The target is profilin from octopus.

Target sequence: MENPLMILQEILMKTQHVQQAAIVDARSNMVKASSIGFTLDYEALANFQFAFKNPMLIRERGLEYNKMLYTVVRAEPDVVYAKLDKRGIVLVKTNTFIVVATYIEGMYPSVCVEAVERLADYLKFKNK

Starting minibinder sequence: GLEQAEKAYADFLNRFIKLKKKLRRMKEEGSDPKLIKFTAIETDYVKDLTENRNDYVIFLKNQ

In silico complex, binder last:
């Protein structure tokens, strides 16, 4: 990925319906780019990896993020959508990256979801 | 833009229709109740996304 911060800004943040976002190396959990003020600690990244590895479990248990338990509404080895009231988390894993995005009250969740899926499809098309 | 919003609406709608058909087939075939329940949850969520996207299209048209 030649410019991960520019891609994150142009595809995700420019929509104005993504609260926070990051592009993470899928193997190392190294954050390649993130929106201003978005901190993904070790526990958050470990929970995301666990969710991708255990979609059947997460469907029942939920996804813990930032000490809150989100209800999982889609879970596959490379896709996890979860929500809590008006908040949501969208996770998509490609061969080399994890795309993380959140939305909150006042944002259109469908815009956030579509933007993340579009970014992930672009990365997958580039065999990334 | 409005054109992208309308295309995304059509995509969400198609996903919703496919999920409804899948859920109906699962019930007819007697699939695992846990899988039926989760497919219903996903179907409801995609329905909400479809309605949400329609609202966004309307918002863009009224700007």
């Amino acid at each position: 990925m030649e410019n991960p911060l520019m891609i994150l800004q142009e595809i995700l943040m420019k929509t104005q319906h993504v609260q926070q976002a990051a592009i993470v190396d899928a193997r190392s959990n190294m954050v390649k780019a993130s929106s201003i003020g978005f901190t993904l600690d070790y526990e958050a990244l470990a929970n995301f990896q666990f969710a991708f590895k255990n979609p059947m479990l997460i469907r029942e248990r939920g996804l813990e993020y930032n000490k809150m338990l989100y209800t999982v509404v889609r879970a596959e080895p490379d896709v996890v959508y979860a929500k809590l009231d008006k908040r949501g988390i969208v996770l998509v894993k490609t061969n080399t990256f994890i795309v993380v995005a959140t939305y909150i009250e006042g944002m259109y969740p469908s815009v956030c979801v579509e933007a993340v899926e579009r970014l992930a499809d672009y990365l997958k098309f580039k065999n990334k | 833009g409005l054109e992208q919003a309308e295309k995304a609406y059509a995509d969400f709608l198609n996903r919703f229709i496919k999920l409804k058909k899948k859920l109906r087939r699962m019930k007819e075939e007697g699939s695992d109740p846990k899988l039926i329940k989760f497919t219903a949850i996903e179907t409801d969520y995609v329905k909400d996304l479809t309605e949400n996207r329609n609202d966004y299209v309307i918002f863009l048209k009224n700007q």

All structures, and all judgments of whether a substitution strengthened, weakened or preserved binding, were computed rather than measured.

The first variant was F12Y/F38V/N52F. In the starting binder, Phe12 on the first helix lay against the target's Ser110, Val113 and Glu114. On the second helix, Phe38 covered profilin's Arg59, Val72, Val73 and Arg74, while Asn52 touched its Tyr108 and hydrogen-bonded to its Ser110. The result was a large predicted loss, and the starting design remained the current lead. No reliable bound arrangement emerged. Crowding at positions 12 and 52 or reduced coverage at 38 could each have been responsible.

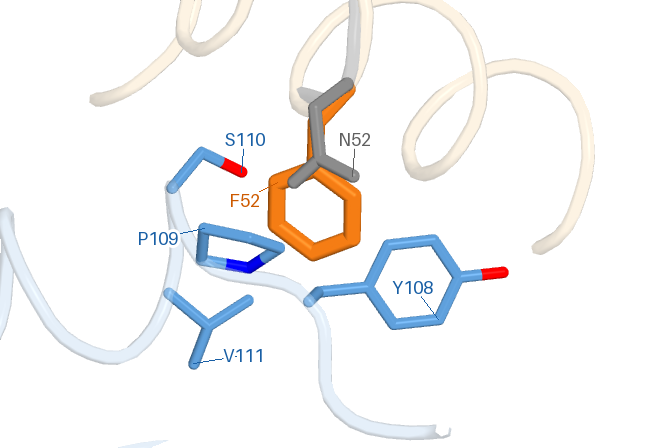
N52F is overlaid on the earlier pose, with the old side chain gray, the new one orange, and target Tyr108, Pro109, Ser110 and Val111 blue. Dashes in these pictures mark polar contacts in a single prediction; the description keeps to bonds found in a majority of the models.

Q4R/K34L replaced the binder's Gln4, which hydrogen-bonded to target Glu114, and Lys34, which formed a salt bridge with target Glu60. The pair gave a predicted gain and became the current lead. Arg4 rested against profilin's Arg118 despite their like charges, and Leu34 had no lasting contact. The binder's Phe38 also shifted from target Val72, Val73 and Arg74 toward Met56 and Glu60. The new packing may have outweighed the lost polar interactions, but neither substitution can be credited alone.

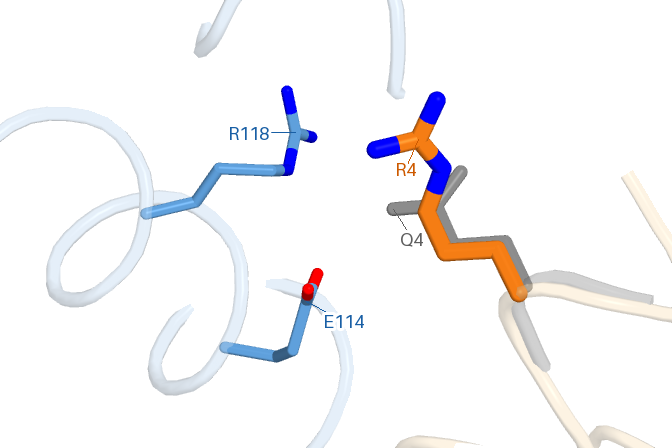
Q4R is shown with target Glu114 and Arg118.

Next, N52D altered the binder asparagine that touched target Tyr108 and hydrogen-bonded to both the backbone and side chain of Ser110. A predicted gain followed, and the substitution was carried forward. Asp52 kept those interactions and added contact with profilin's Pro109. Since aspartate and asparagine are nearly the same shape, a subtly closer fit at the start of this target helix is a plausible explanation.

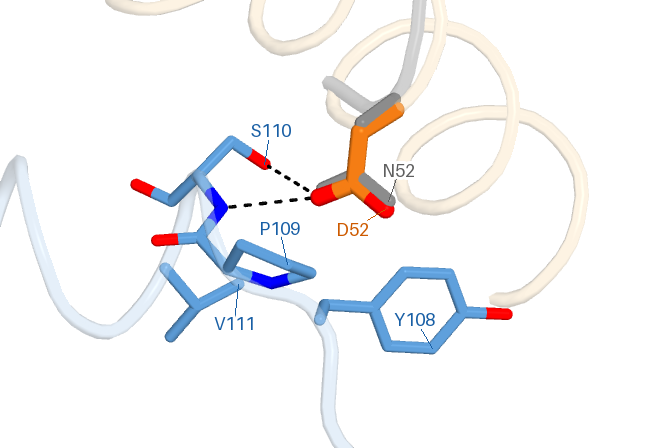
N52D is shown beside target Tyr108, Pro109, Ser110 and Val111.

The binder's Tyr45, midway along the second helix, lay on the target's strand residues Val73, Tyr81 and Lys83 and hydrogen-bonded to its Tyr103. Y45F left predicted binding essentially unchanged and was not adopted. Phenylalanine preserved the packing without the hydrogen bond, suggesting that the ring mattered more than the hydroxyl.

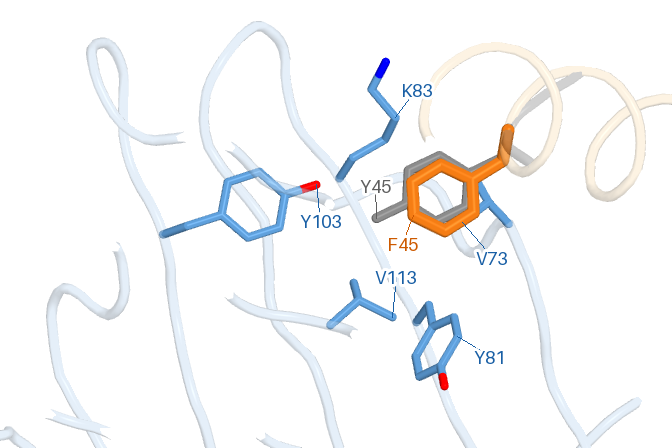
Y45F appears among target Val73, Tyr81, Lys83, Tyr103 and Val113.

K27I changed a lysine in the binder's first helix that had no persistent contact with profilin. There was neither a predicted gain nor a loss, so the current lead stood. Isoleucine did not engage the target either, which probably explains the indifference.

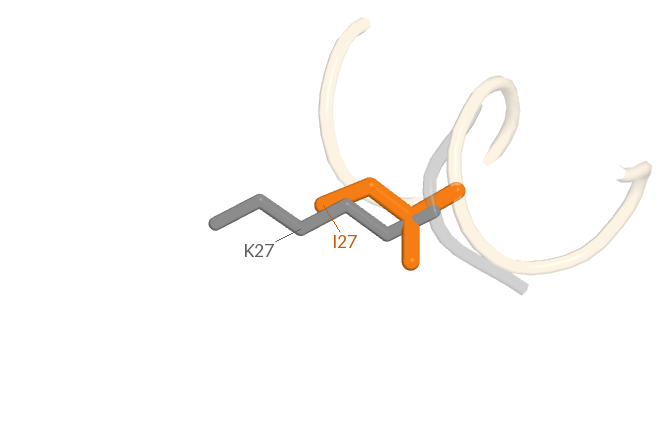
K27I is shown with no target residue near enough to draw.

In L49K, lysine replaced the second-helix leucine that nestled against target Pro109, Ser110 and Val113. This single substitution caused a large predicted loss and was discarded. The binder could no longer be placed on profilin with confidence. The likely cause was putting a charge on a mostly nonpolar patch, where it would have to shed water with little compensation.

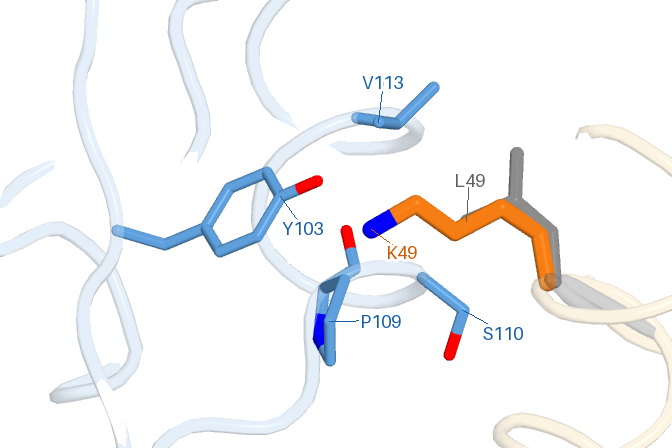
L49K is overlaid on the earlier pose near target Tyr103, Pro109, Ser110 and Val113.

R15W/L49R changed the same leucine together with the binder's Arg15, which formed a salt bridge with target Glu117 and sat near Arg74. The predicted loss was again large, and neither substitution was kept. Trp15 found no stable partner, Arg49 touched only target Pro109, and the binder's Asp52 lost contact with target Tyr108. This fits a need for a nonpolar residue at 49, although the missing salt bridge may also have contributed.

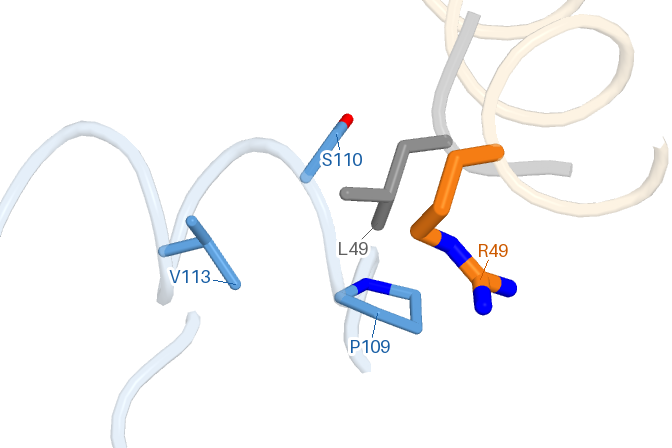
L49R is shown with target Pro109, Ser110 and Val113.

D55N removed the charge from the binder's Asp55, which only grazed target Tyr108. Predicted binding held steady, and the current lead was retained. Asn55 made the same marginal contact, so the charge at this edge of the interface seemed to matter little.

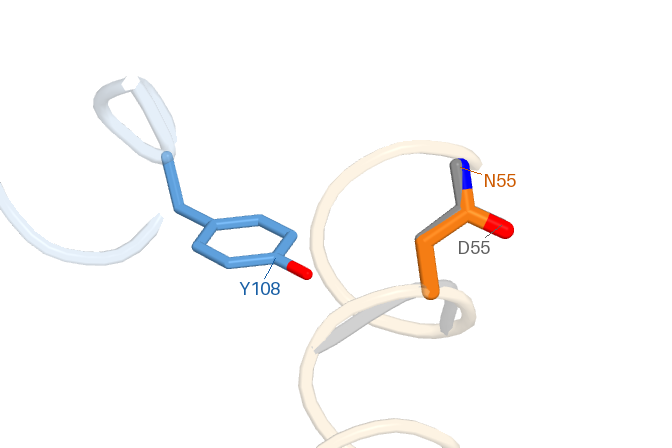
D55N appears next to target Tyr108.

The binder's Asn14, on the first helix, made no sustained contact with profilin. Shortening it through N14S was neutral in the prediction, and the variant was set aside. Serine likewise stayed clear of the target, presumably leaving the interface undisturbed.

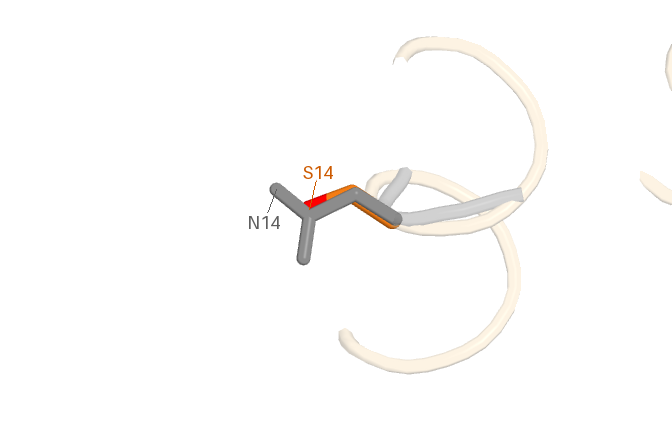
N14S is shown without target residues, none being close enough to draw.

R4G/Y56K altered both ends of the binder: Arg4, near target Arg118, and Tyr56, which leaned on target Tyr108 and Val111. A large predicted loss ruled the variant out. No dependable complex was obtained. Lysine may have been a poor replacement for the aromatic packing, and glycine may have loosened the first helix, but their effects could not be separated.

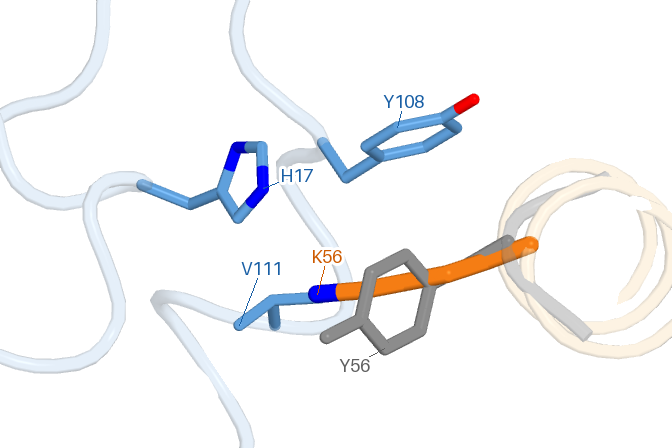
Y56K is overlaid on the earlier pose beside target His17, Tyr108 and Val111.

R4K/R53D exchanged that same Arg4 along with the binder's Arg53, which touched target Ser110 and hydrogen-bonded to it through the binder backbone. This variant also suffered a large predicted loss and was dropped. Lys4 stayed near target Arg118, Asp53 added a hydrogen bond to Ser110, and the binder's Ala8 gained contact with target Glu114, so the contacts do not explain the result. One possibility is repulsion between the new aspartate and the nearby Glu114.

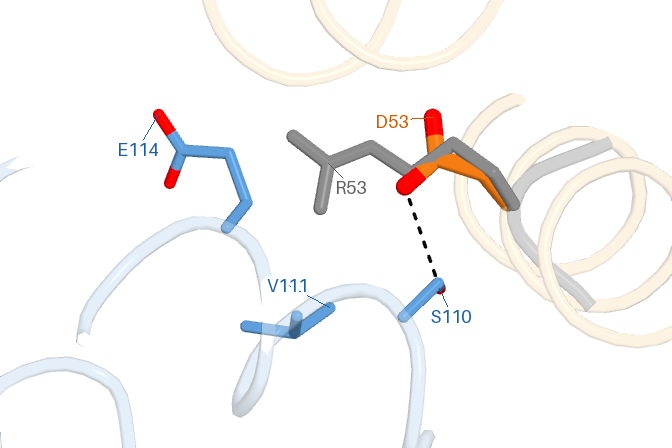
R53D is shown with target Ser110, Val111 and Glu114.

Y45F/R53A/D55N combined substitutions along the binder's second helix, at Tyr45 on the target's strands, Arg53 against its Ser110, and Asp55 at the fringe of its Tyr108. Together they produced a predicted gain, and all three entered the current lead. Phe45 kept the ring packing but not the bond to target Tyr103, Ala53 kept the backbone hydrogen bond, and Asn55 remained peripheral. Elsewhere, the binder's Arg4 and Ala8 settled against target Glu114, and its Tyr56 reached target His17. Y45F and D55N had each been neutral alone, which points to R53A or to the combination. A small, helix-favoring alanine may have let the binder seat more closely.

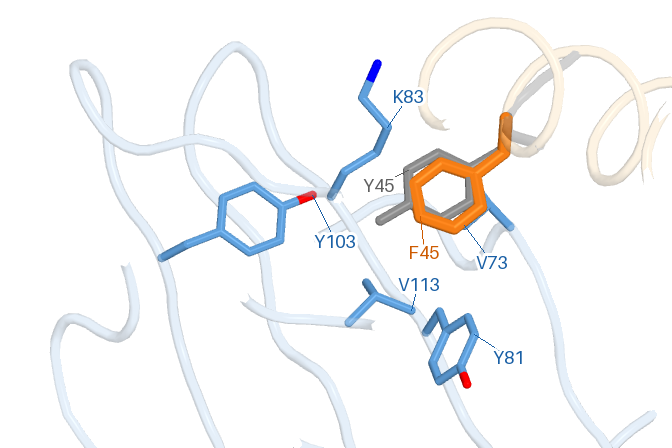
Y45F is shown facing target Val73, Tyr81, Lys83, Tyr103 and Val113.

R4E/A10S/F45K involved the binder's Arg4, now against target Glu114 and Arg118, Ala10, which had no regular contact, and Phe45, on target Val73, Tyr81 and Lys83. The outcome was a large predicted loss, leaving the current lead in place. The bound position became uncertain. Losing the ring at 45 is a plausible cause, though Glu4 might also have been repelled by profilin's Glu114.

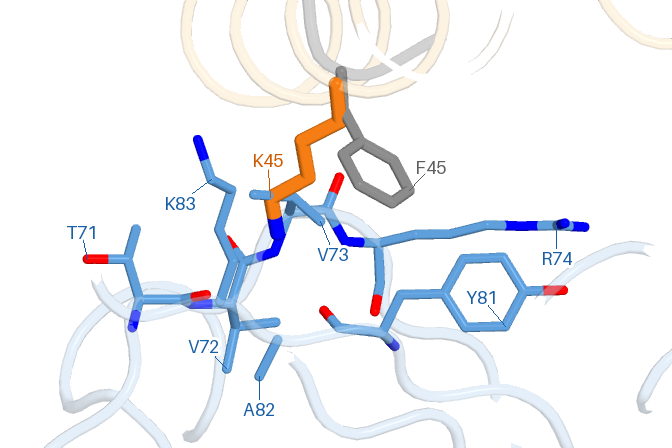
F45K is overlaid on the earlier pose among target residues including Val73, Arg74, Tyr81 and Lys83.

F38K/F45K put lysines in place of two binder rings, Phe38 against target Met56, Arg59 and Glu60, and Phe45 on the target's strands. It was rejected after a large predicted loss. With no trustworthy model of the complex, the reason can only be inferred: both substitutions removed broad nonpolar surfaces and brought positive charge toward profilin's Arg59 or Lys83.

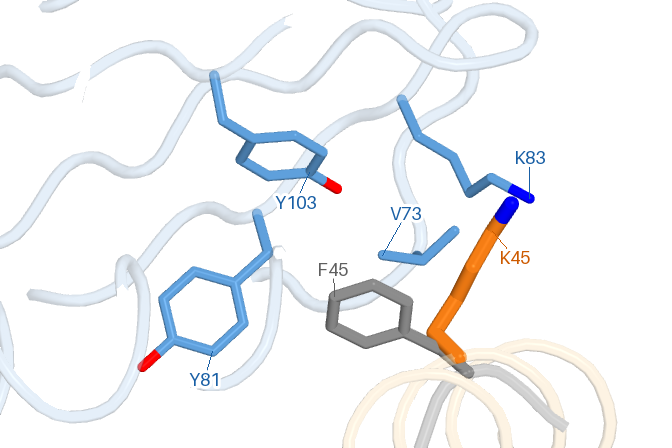
F45K is overlaid on the earlier pose with target Val73, Tyr81, Lys83 and Tyr103.

E42Q/F45W neutralized the binder's Glu42, a salt-bridge partner of target Arg74, and enlarged the ring lying on target Val73, Tyr81 and Lys83. Binding was predicted to be about the same, and the current lead was kept. Gln42 made only glancing contacts, while Trp45 traded target Lys83 for Val113. The binder's Phe38 moved from target Met56 and Glu60 back to Val72, Val73 and Arg74, and binder Leu35 left Met56. This surface apparently accommodated more than one aromatic arrangement, though opposing effects may have cancelled.

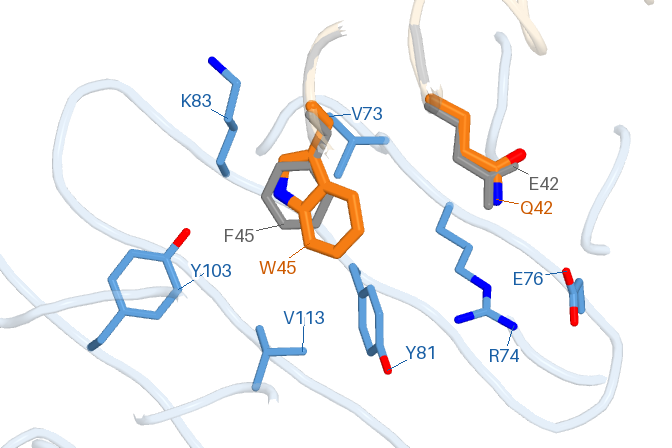
E42Q and F45W are shown with target residues including Val73, Arg74, Tyr81 and Val113.

Near the binder's C-terminus, Phe59 just brushed target Tyr108. F59W made no appreciable difference to predicted binding and was not retained. Tryptophan's contact was equally faint, so its extra surface probably went unused.

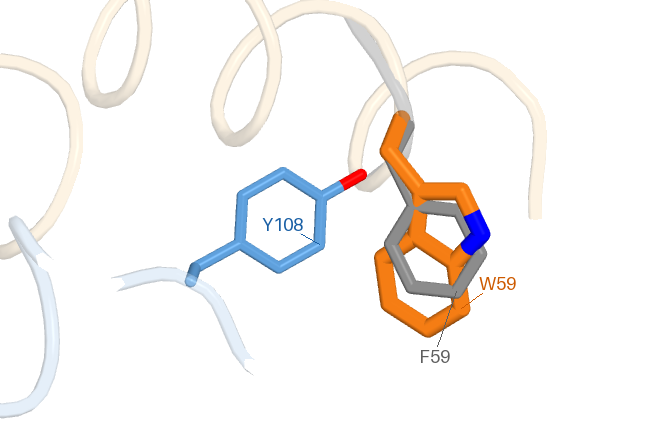
F59W appears beside target Tyr108.

R15Y/D52E/A53P replaced the binder's Arg15, paired with target Glu117, Asp52, against target Tyr108, Pro109 and Ser110, and Ala53, whose backbone bonded to that serine. The predicted loss was large, and the variant was abandoned. Tyr15 gave up the salt bridge for packing and a hydrogen bond with target Arg74. Glu52 lost Pro109, Pro53 touched Ser110 without the backbone bond, and the binder's Tyr56 lost target His17, Tyr108 and Val111. Proline lacks an amide hydrogen and may have distorted the end of the helix, although its effect was not isolated.

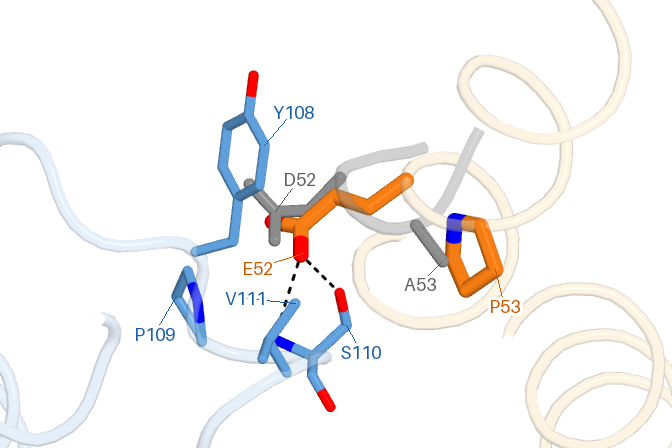
D52E and A53P are shown with target Tyr108, Pro109, Ser110 and Val111.

D52A trimmed the binder aspartate that touched target Tyr108 and Pro109 and hydrogen-bonded to Ser110. Predicted binding was preserved, and the current lead kept Asp52. Ala52 retained only the Pro109 contact, so the hydrogen bonds appeared dispensable in this background. Alanine's helix preference and lower cost of burial may have made up for them.

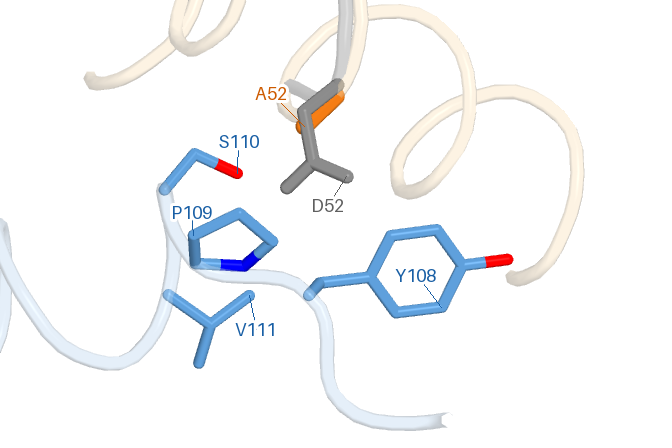
D52A appears with target Tyr108, Pro109, Ser110 and Val111.

A53P/F59W changed the binder's Ala53, with its backbone bond to target Ser110, and Phe59, at the edge of target Tyr108. A large predicted loss resulted, and the current lead stood. Pro53 again touched Ser110 without the bond, and Trp59 had no consistent contact. The binder's Asp52 lost target Tyr108 and Pro109, and its Phe45 lost target Lys83, although its Arg4 gained a salt bridge with target Glu114. Because F59W alone had been neutral, proline was the likely cause, probably by disturbing the helix.

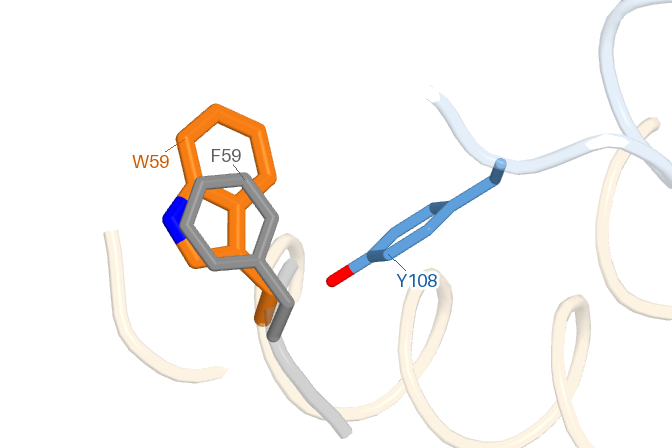
F59W is shown with target Tyr108.

The best design overall carried Q4R/K34L/Y45F/N52D/R53A/D55N and represented a large predicted gain over the start.

Final sequence: GLERAEKAYADFLNRFIKLKKKLRRMKEEGSDPLLIKFTAIETDFVKDLTEDANNYVIFLKNQ

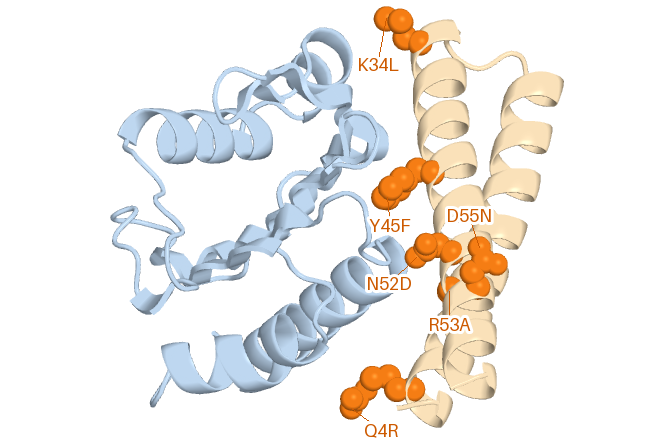
The final complex shows profilin in pale blue and the binder in pale orange, with side chains that differ from the start as orange spheres.

Against this profilin, the predictions favor a binder with a largely nonpolar face along an unbroken second helix. The clearest preference is for a hydrophobic residue such as leucine at binder position 49, against target Pro109, Ser110 and Val113. Position 45 suits an aromatic ring over target Val73 and Tyr81, where tyrosine, phenylalanine and tryptophan were all accommodated. Rings also appear useful at 38, beside target Arg59, and at 56, beside target Tyr108 and Val111, although these were replaced only in combinations. Near target Ser110, compact residues are favored: aspartate or alanine at 52, and alanine at 53.

On the binder's first helix, Arg4, Ala8 and Phe12 gather around target Glu114, and Arg15 pairs with target Glu117, but their separate contributions were not established. Binder positions 14, 27, 55 and 59 tolerated the substitutions tried, and the side-chain hydrogen bonds at 45 and 52 could each be given up, as could the salt bridge at 42 when 45 was tryptophan. The predictions argue against positive charge at 49 and proline at 53 and, less directly, against lysine at 38, 45 or 56 and aspartate at 53.